User: My target is a bacterial pirin-related protein: MSLVLRPAAARGHANHGWLDSRHTFSFADYFDPAQMGFRALRVINDDIVRPGTGFGMHGHRDMEIVSYVVAGELTHTDTTGSTGVLRRGDVQYMNAGTGIRHSEVNASVSEDVRLLQIWILPPRPGLPPSYRQETVSDADKHNGLALIAGPEGSGAALVTYRDVRVYAALLEAGRALTHPLNPGRGVWIQVVDGHLAVNGVALESGDGAAIESEETIRITAPDRAEFLLFDLD

The starting minibinder has 83 residues: MKKYKLKFDNGNILSFDKEDFEKFKEFMLKNVFDLDDVIVTEDGEIIFKQGDEEITLKSNSPTAFYLMSVAGEYAYEYGVKFE

Predicted complex (target, then binder):
């Protein structure tokens, strides 16, 4: 079996009141030496942030960070002068490079925000910091793989330094997709909501799966599903 | 061989001898913006100073969570194991 399942129930779990977070890989005080990441994919945190709270101004270095908003609103401010509000369908890319400080706050008075925070190891240290935000509508993701981030020349609006292609999909019940897996590359599939079958293996909400050494990845949705697909070097 | 201990909210502990602690302290001061100091209490517990506040990782504050994330990256990068 070339597919390795990462069960949602096995994720690290931290509930700090203001933040309820699930860690697919080792993060903060959650440590599992078998779960350090997959290729350049280092972090997938599924976060619920309560109204009026958030990650105050803090720094990152030498990391490419993608935030995918599932529900609610998140406000970003950083030391490059960028600011923005992210809602469902919005995706943020931040290359920390030589250093960037930012805050990520739920400015709502009443509604939680849920997002996936994703860390990708850059190809080298010391890259110039940058920030960009784009909208990927439900229609763009409907029954297809929408390319939301990728290297220069990939066609993605969010340009990464790492040779990674990040796709998002909303797949209706009974629908199927295929994704070719080129030799030497690996794929990670992360179920945001719903159920999938990937090469015949069932995945539930919050499950992840690593796939290597396959020619084709077949994805079917017994129920409506939202997921991310990472095609990594 | 009593060690300096960084205690996390979930009960996990990173332990450092004196030499390893100095490396950890340097890393934290370099990578955590607005961190003033990393100190060891009389009981050997590692705590953080920011302004007039002393911060432990047992707090549920956003600052403690950020410190946890940076300390975790140190452990992963340099192979330090949780107890």
């Amino acid at each position: 079996m070339s597919l390795v399942l990462r069960p949602a129930a096995a994720r690290g779990h931290a509930n700090h009141g203001w933040l309820d977070s699930r860690h697919t890989f080792s993060f903060a005080d959650y440590f599992d030496p078998a779960q350090m990441g997959f290729r350049a994919l280092r972090v997938i945190n599924d976060d619920i942030v309560r109204p009026g709270t958030g990650f105050g101004m803090h720094g990152h270095r030498d990391m490419e960070i993608v935030s995918y908003v599932v529900a609610g609103e998140l406000t970003h401010t950083d030391t490059t002068g960028s600011t923005g509000v992210l809602r469902r369908g919005d995706v943020q890319y931040m290359n920390a490079g030589t250093g960037i400080r930012h805050s990520e706050v739920n400015a709502s008075v009443s509604e939680d925000v849920r997002l996936l925070q994703i860390w990708i190891l850059p190809p080298r240290p010391g890259l110039p910091p940058s920030y960009r935000q784009e909208t990927v509508s439900d229609a763009d993701k409907h029954n297809g793989l929408a390319l939301i981030a990728g290297p220069e020349g990939s066609g993605a609006a969010l340009v990464t330094y790492r040779d990674v292609r990040v796709y998002a999909a909303l797949l209706e019940a009974g629908r199927a997709l295929t994704h070719p897996l080129n030799p030497g590359r690996g794929v990670w599939i992360q179920v945001v909501d719903g159920h999938l079958a990937v090469n015949g293996v069932a995945l539930e909400s919050g499950d992840g799966a690593a796939i290597e050494s396959e020619e084709t990845i077949r994805i079917t949705a017994p129920d409506r599903a939202e997921f991310l697909l990472f095609d990594l070097d | 061989m009593k060690k300096y201990k960084l205690k996390f909210d979930n009960g996990n502990i990173l332990s450092f001898d004196k030499e390893d602690f100095e490396k950890f302290k340097e890393f934290m001061l370099k990578n955590v913006f607005d961190l003033d100091d990393v100190i060891v209490t009389e009981d050997g517990e590692i705590i953080f100073k920011q302004g007039d506040e002393e911060i432990t990782l047992k707090s549920n504050s956003p600052t403690a969570f950020y410190l946890m994330s940076v300390a975790g990256e140190y452990a992963y990068e340099y192979g330090v194991k949780f107890e």

How does it sit?

Model: Mostly on its second helix. There, Phe65 nestles among the target's His16, Trp18, Leu19, Phe27 and Phe55, with Pro62, Tyr66, Met68, Ser69, Glu73 and Tyr76 extending the binder's contact face. The binder's first two strands meet target Asp29, and its loop residue Phe33 rests against target Arg101. All structures and outcomes here are computed, and none is confirmed by experiment.

User: What does N10D/F33E do?

Model: It ranks far lower. In the binder's loops, Asn10 lies against target Asp29 and Phe33 against target Arg101, but the mutant has no reliable placement. A carboxylate beside Asp29 may be repelled, though losing the ring could matter as much.

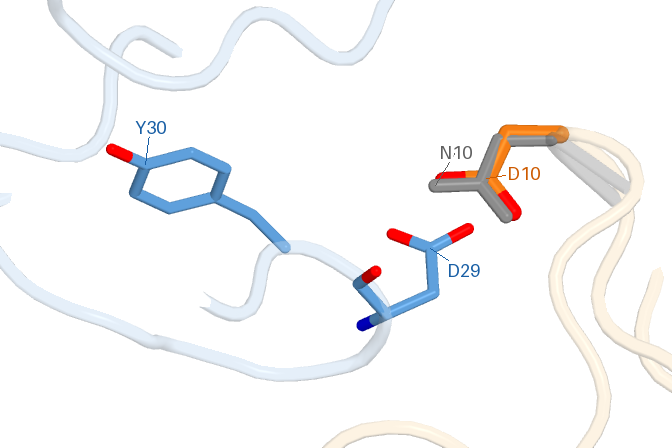
N10D on the earlier pose near target Asp29 and Tyr30, with the old side chain gray, the new one orange and target residues blue. Here and below, any dashes link polar atoms that lie close in one sampled model; a bond that most other predictions lack is treated as absent in the text.

User: And F8V/E73T?

Model: A large predicted loss. Strand residue Phe8 touches target Asp29, and helical Glu73 touches target Trp119. The mutant cannot be placed confidently, perhaps because the shorter side chains no longer reach.

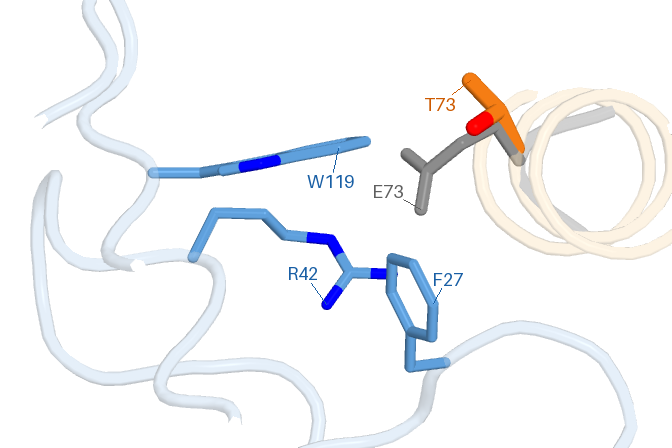
E73T overlaid on the earlier pose, with target Phe27, Arg42 and Trp119.

User: What about P62D?

Model: By the model, it is much less likely to bind. Pro62, early in the binder's second helix, leans on target Trp18. Aspartate leaves the pose uncertain, and its charge plausibly suits that aromatic surface less than a compact nonpolar ring.

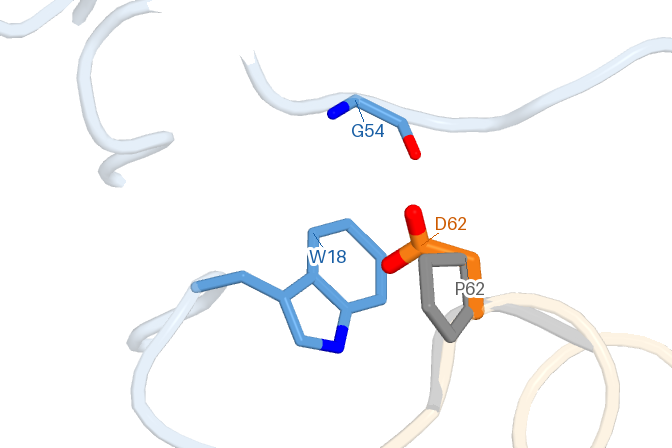
P62D on the earlier pose, beside target Trp18 and Gly54.

User: How does F33R fare?

Model: It ranks far lower, with no dependable pose. Phenylalanine offers target Arg101 a flat, neutral face, whereas arginine probably brings like charges together.

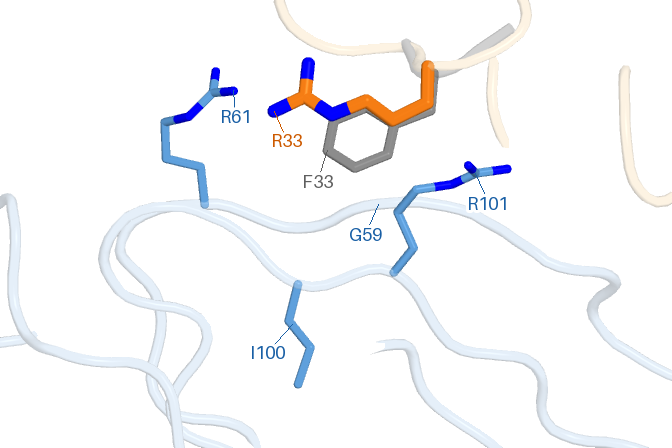
F33R on the earlier pose, near target Arg61, Ile100 and Arg101.

User: What happens with D9P/Y76Q?

Model: A large predicted gain, making this the working design. Tyr76 lies against target Met36 and Arg42; Gln76 keeps Met36, meets target Phe31 and hydrogen-bonds to the backbone of target Ser26. Binder position 9 only grazes target His16 and Asp29 either way, but proline may stiffen the loop and relieve repulsion from Asp29. The binder's Asn10 and Asn60 also gain hydrogen bonds to Asp29 and His16, respectively. Neither mutation can take the credit alone.

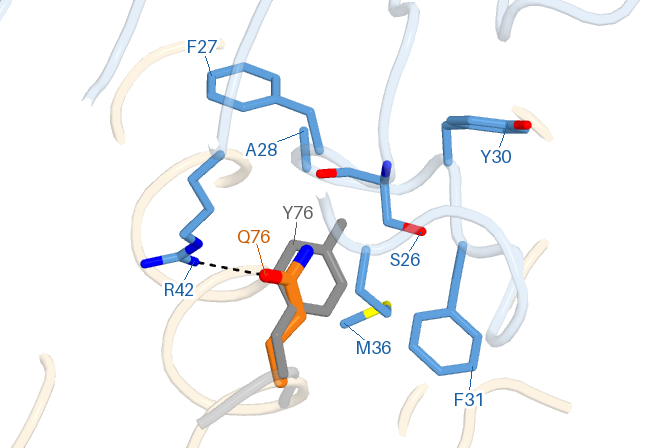
Y76Q among target Ser26, Phe31, Met36 and Arg42.

User: And S61N/S69G?

Model: This mutant ranks far below the working design and has no trustworthy pose. The binder's Ser61 only brushes target Trp18, while Ser69 sits against target Phe27. Glycine could remove that packing and loosen the helix, although the loop mutation may contribute.

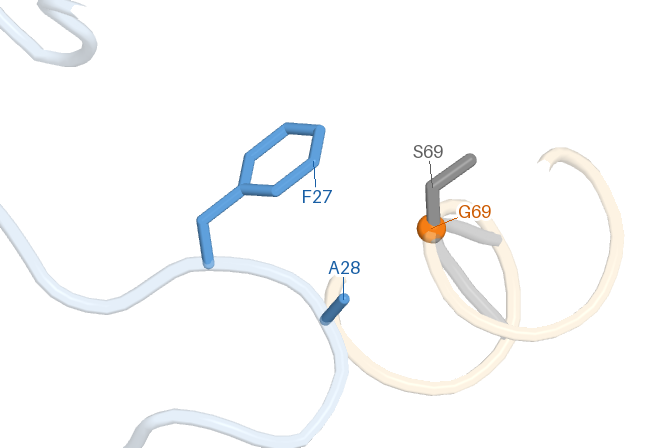
S69G on the earlier pose, by target Phe27 and Ala28.

User: What does P62F do?

Model: It is predicted to impair binding severely. Proline's contact with target Trp18 gives way to an unresolved pose. Since both aspartate and phenylalanine fare badly, proline's size or backbone constraint probably matters beyond its hydrophobicity.

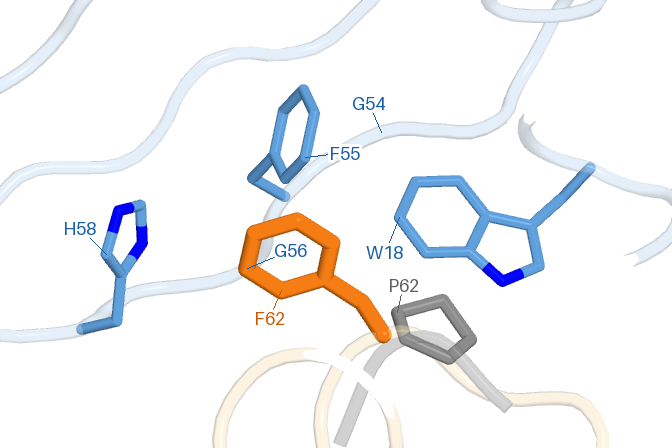
P62F on the earlier pose, with target Trp18, Phe55 and His58.

User: How about F33H/M68V?

Model: A large predicted loss, without a reliable placement. In the working design, Phe33 covers target Gly59 and Arg101, and Met68 spans target His16, Ala28 and Asp29. Histidine is more polar, and valine is shorter and less suited to a helix, so either could be responsible.

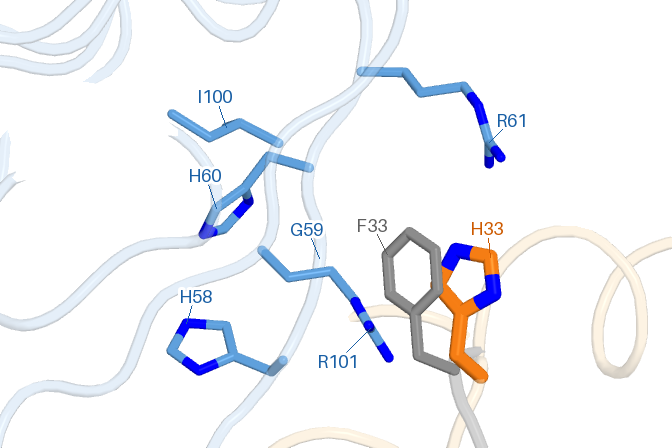
F33H on the earlier pose, near target Gly59, His60 and Arg101.

User: And E73V?

Model: It ranks far lower. Glu73 reaches target Trp119, whereas the valine mutant cannot be positioned with confidence. As with threonine, a short, branched side chain may lack the reach or charge this helical site needs.

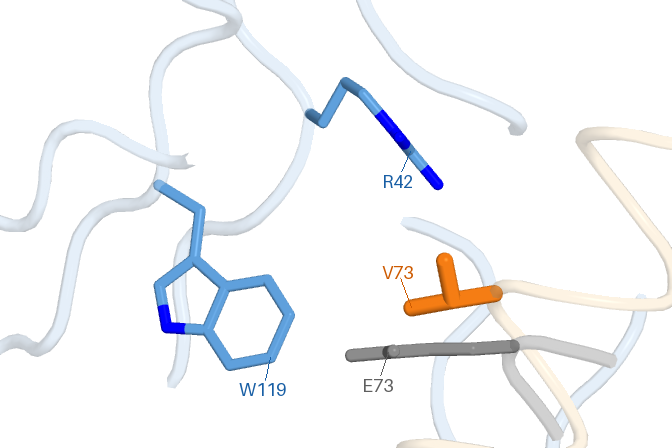
E73V beside target Arg42 and Trp119.

User: What about F8L/Q76F?

Model: The model makes it much less likely to bind. Leu8 still touches target Asp29. Phe76 spreads over target Ser26, Phe27, Phe31, Met36 and Arg42, but gives up glutamine's hydrogen bond. Elsewhere, binder Asn12 loses its hydrogen bond to Asp29, and binder Met68 leaves target His16. Broader packing apparently fails to compensate, though the mutations' effects cannot be separated.

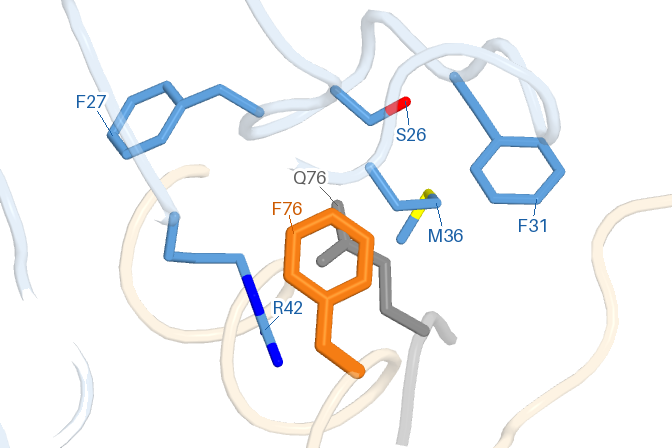
Q76F among target Ser26, Phe27, Phe31, Met36 and Arg42.

User: How does S61L/Y66N do?

Model: It ranks far lower, with its placement uncertain. Tyr66 rests on target His58 and hydrogen-bonds to the backbone of target Gly59. Asparagine may be too small and polar there, or leucine may disturb the binder loop where Ser61 skims target Trp18.

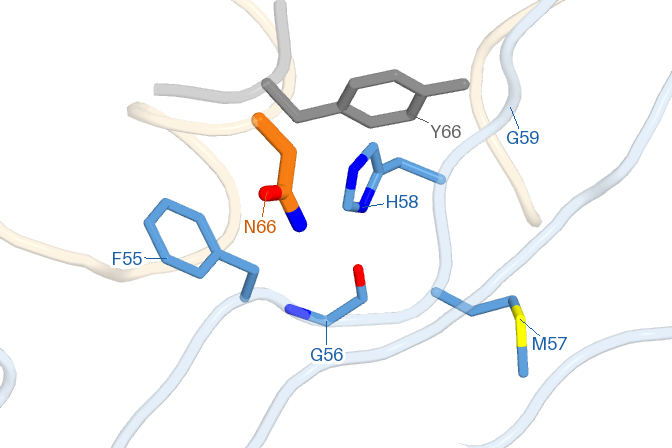
Y66N near target Phe55, His58 and Gly59.

User: And Y66I/M68K?

Model: A large predicted loss, and no convincing pose emerges. The mutant replaces both the tyrosine at target His58 and Gly59 and the methionine at target His16, Ala28 and Asp29. Lysine might pair with Asp29, but partly burying its charge could cost more.

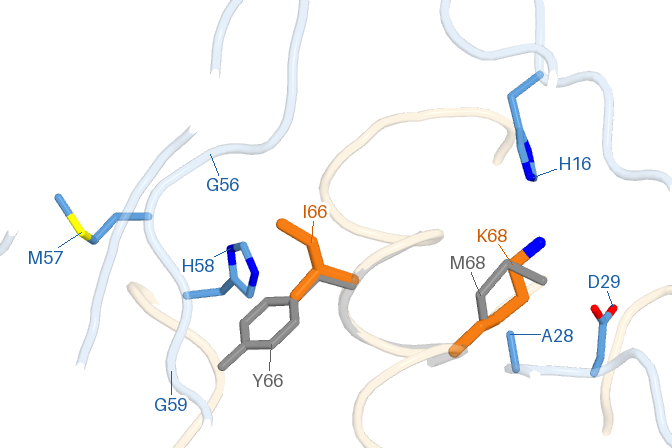
Y66I/M68K with target His16, Ala28, Asp29, His58 and Gly59.

User: What about Y66I alone?

Model: It is predicted to improve binding and joins the working design. Ile66 trades tyrosine's contacts for packing against target His60, which binder Phe33 now meets too. Binder Pro62 shifts from target Trp18 to Phe55 and His58. This fit seems to outweigh the hydrogen bonds lost, including those from binder Asn12 to target Asp29 and binder Asn60 to Trp18. It also implicates M68K in the previous loss.

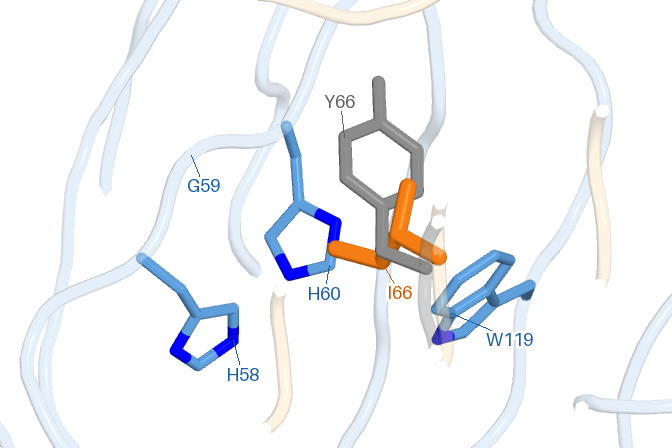
Y66I with the old binder laid onto the new pose, near target His58, Gly59, His60 and Trp119.

User: What does N60L/S69R do?

Model: It ranks far lower and lacks a credible pose. In the working design, Asn60 hydrogen-bonds to target His16, and Ser69 to the backbone of target Ala28. Leucine's side chain cannot form such bonds, and arginine may crowd the helix face; either could explain the drop.

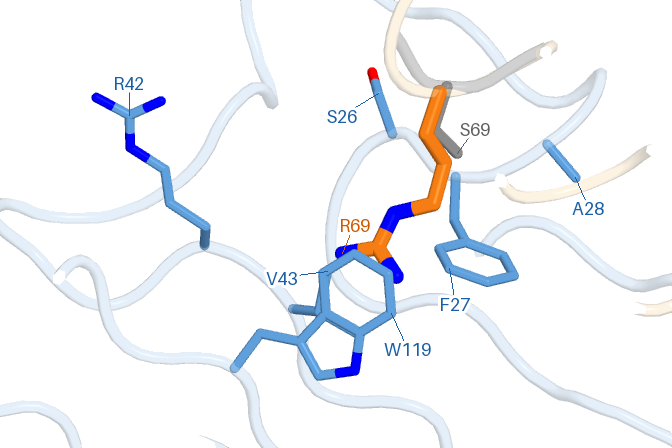
S69R on the earlier pose, among target Phe27, Ala28, Arg42 and Trp119.

User: And N10Q/P62W?

Model: Binding is predicted to suffer greatly, and the pose is again unreliable. Asn10 hydrogen-bonds to the backbone of target Asp29, while Pro62 fits against target Phe55 and His58. Glutamine may overshoot and tryptophan may be too bulky, consistent with the other Pro62 losses.

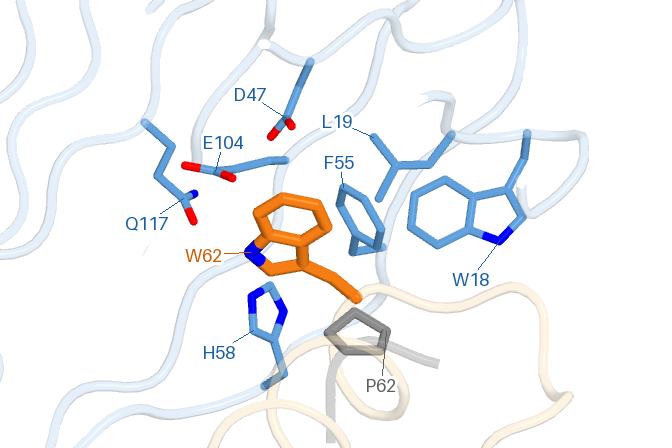
P62W among target Trp18, Phe55 and His58.

User: How about Q76Y/F82Y?

Model: It ranks higher, and both mutations are kept. Tyr76 touches target Phe31, Pro33 and Met36, as glutamine does in the working design, and terminal Tyr82 stays against Phe31. These unchanged partners explain little. A new salt bridge between binder Glu73 and target Arg42 may help, but cannot be assigned to either mutation.

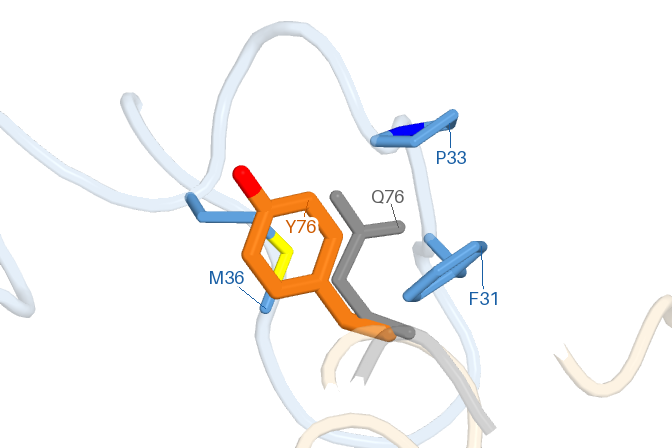
Q76Y against target Phe31, Pro33 and Met36.

User: Which design ranks highest overall?

Model: That last mutant: MKKYKLKFPNGNILSFDKEDFEKFKEFMLKNVFDLDDVIVTEDGEIIFKQGDEEITLKSNSPTAFILMSVAGEYAYEYGVKYE

It carries D9P/Y66I/F82Y, with position 76 back to tyrosine. It ranks far above the start, and its interface is confidently predicted.

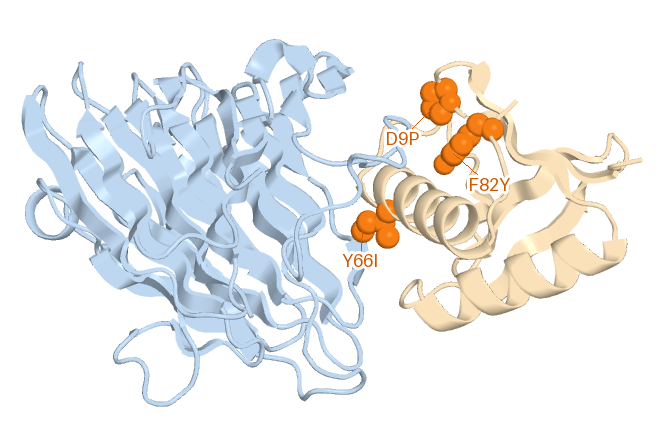
The final complex, with the target pale blue, the binder pale orange and side chains differing from the start as orange spheres.

User: What does this target want from a binder?

Model: The predictions favor a closely fitting helix: compact Pro62 against target Phe55 and His58, nonpolar Ile66 against target His60, and flexible, uncharged Met68 over target Ala28 and Asp29. Aromatic Phe65, never varied here, contacts target His16, Trp18 and Phe27. Further along, small Ser69 bonds to the target backbone, long, acidic Glu73 pairs with target Arg42, and Tyr76 covers target Phe31 and Met36, where glutamine also fits.

In the binder's loops, they favor aromatic Phe33 by target Arg101 and hydrogen-bonding Asn10 and Asn60 at target Asp29 and His16, alongside Pro9 and Tyr82. Support for binder positions 9, 10, 60, 69, 76 and 82 comes only from paired mutations.

They most clearly disfavor charge or bulk at binder position 62, arginine at 33, lysine at 68 and a short, branched side chain at 73.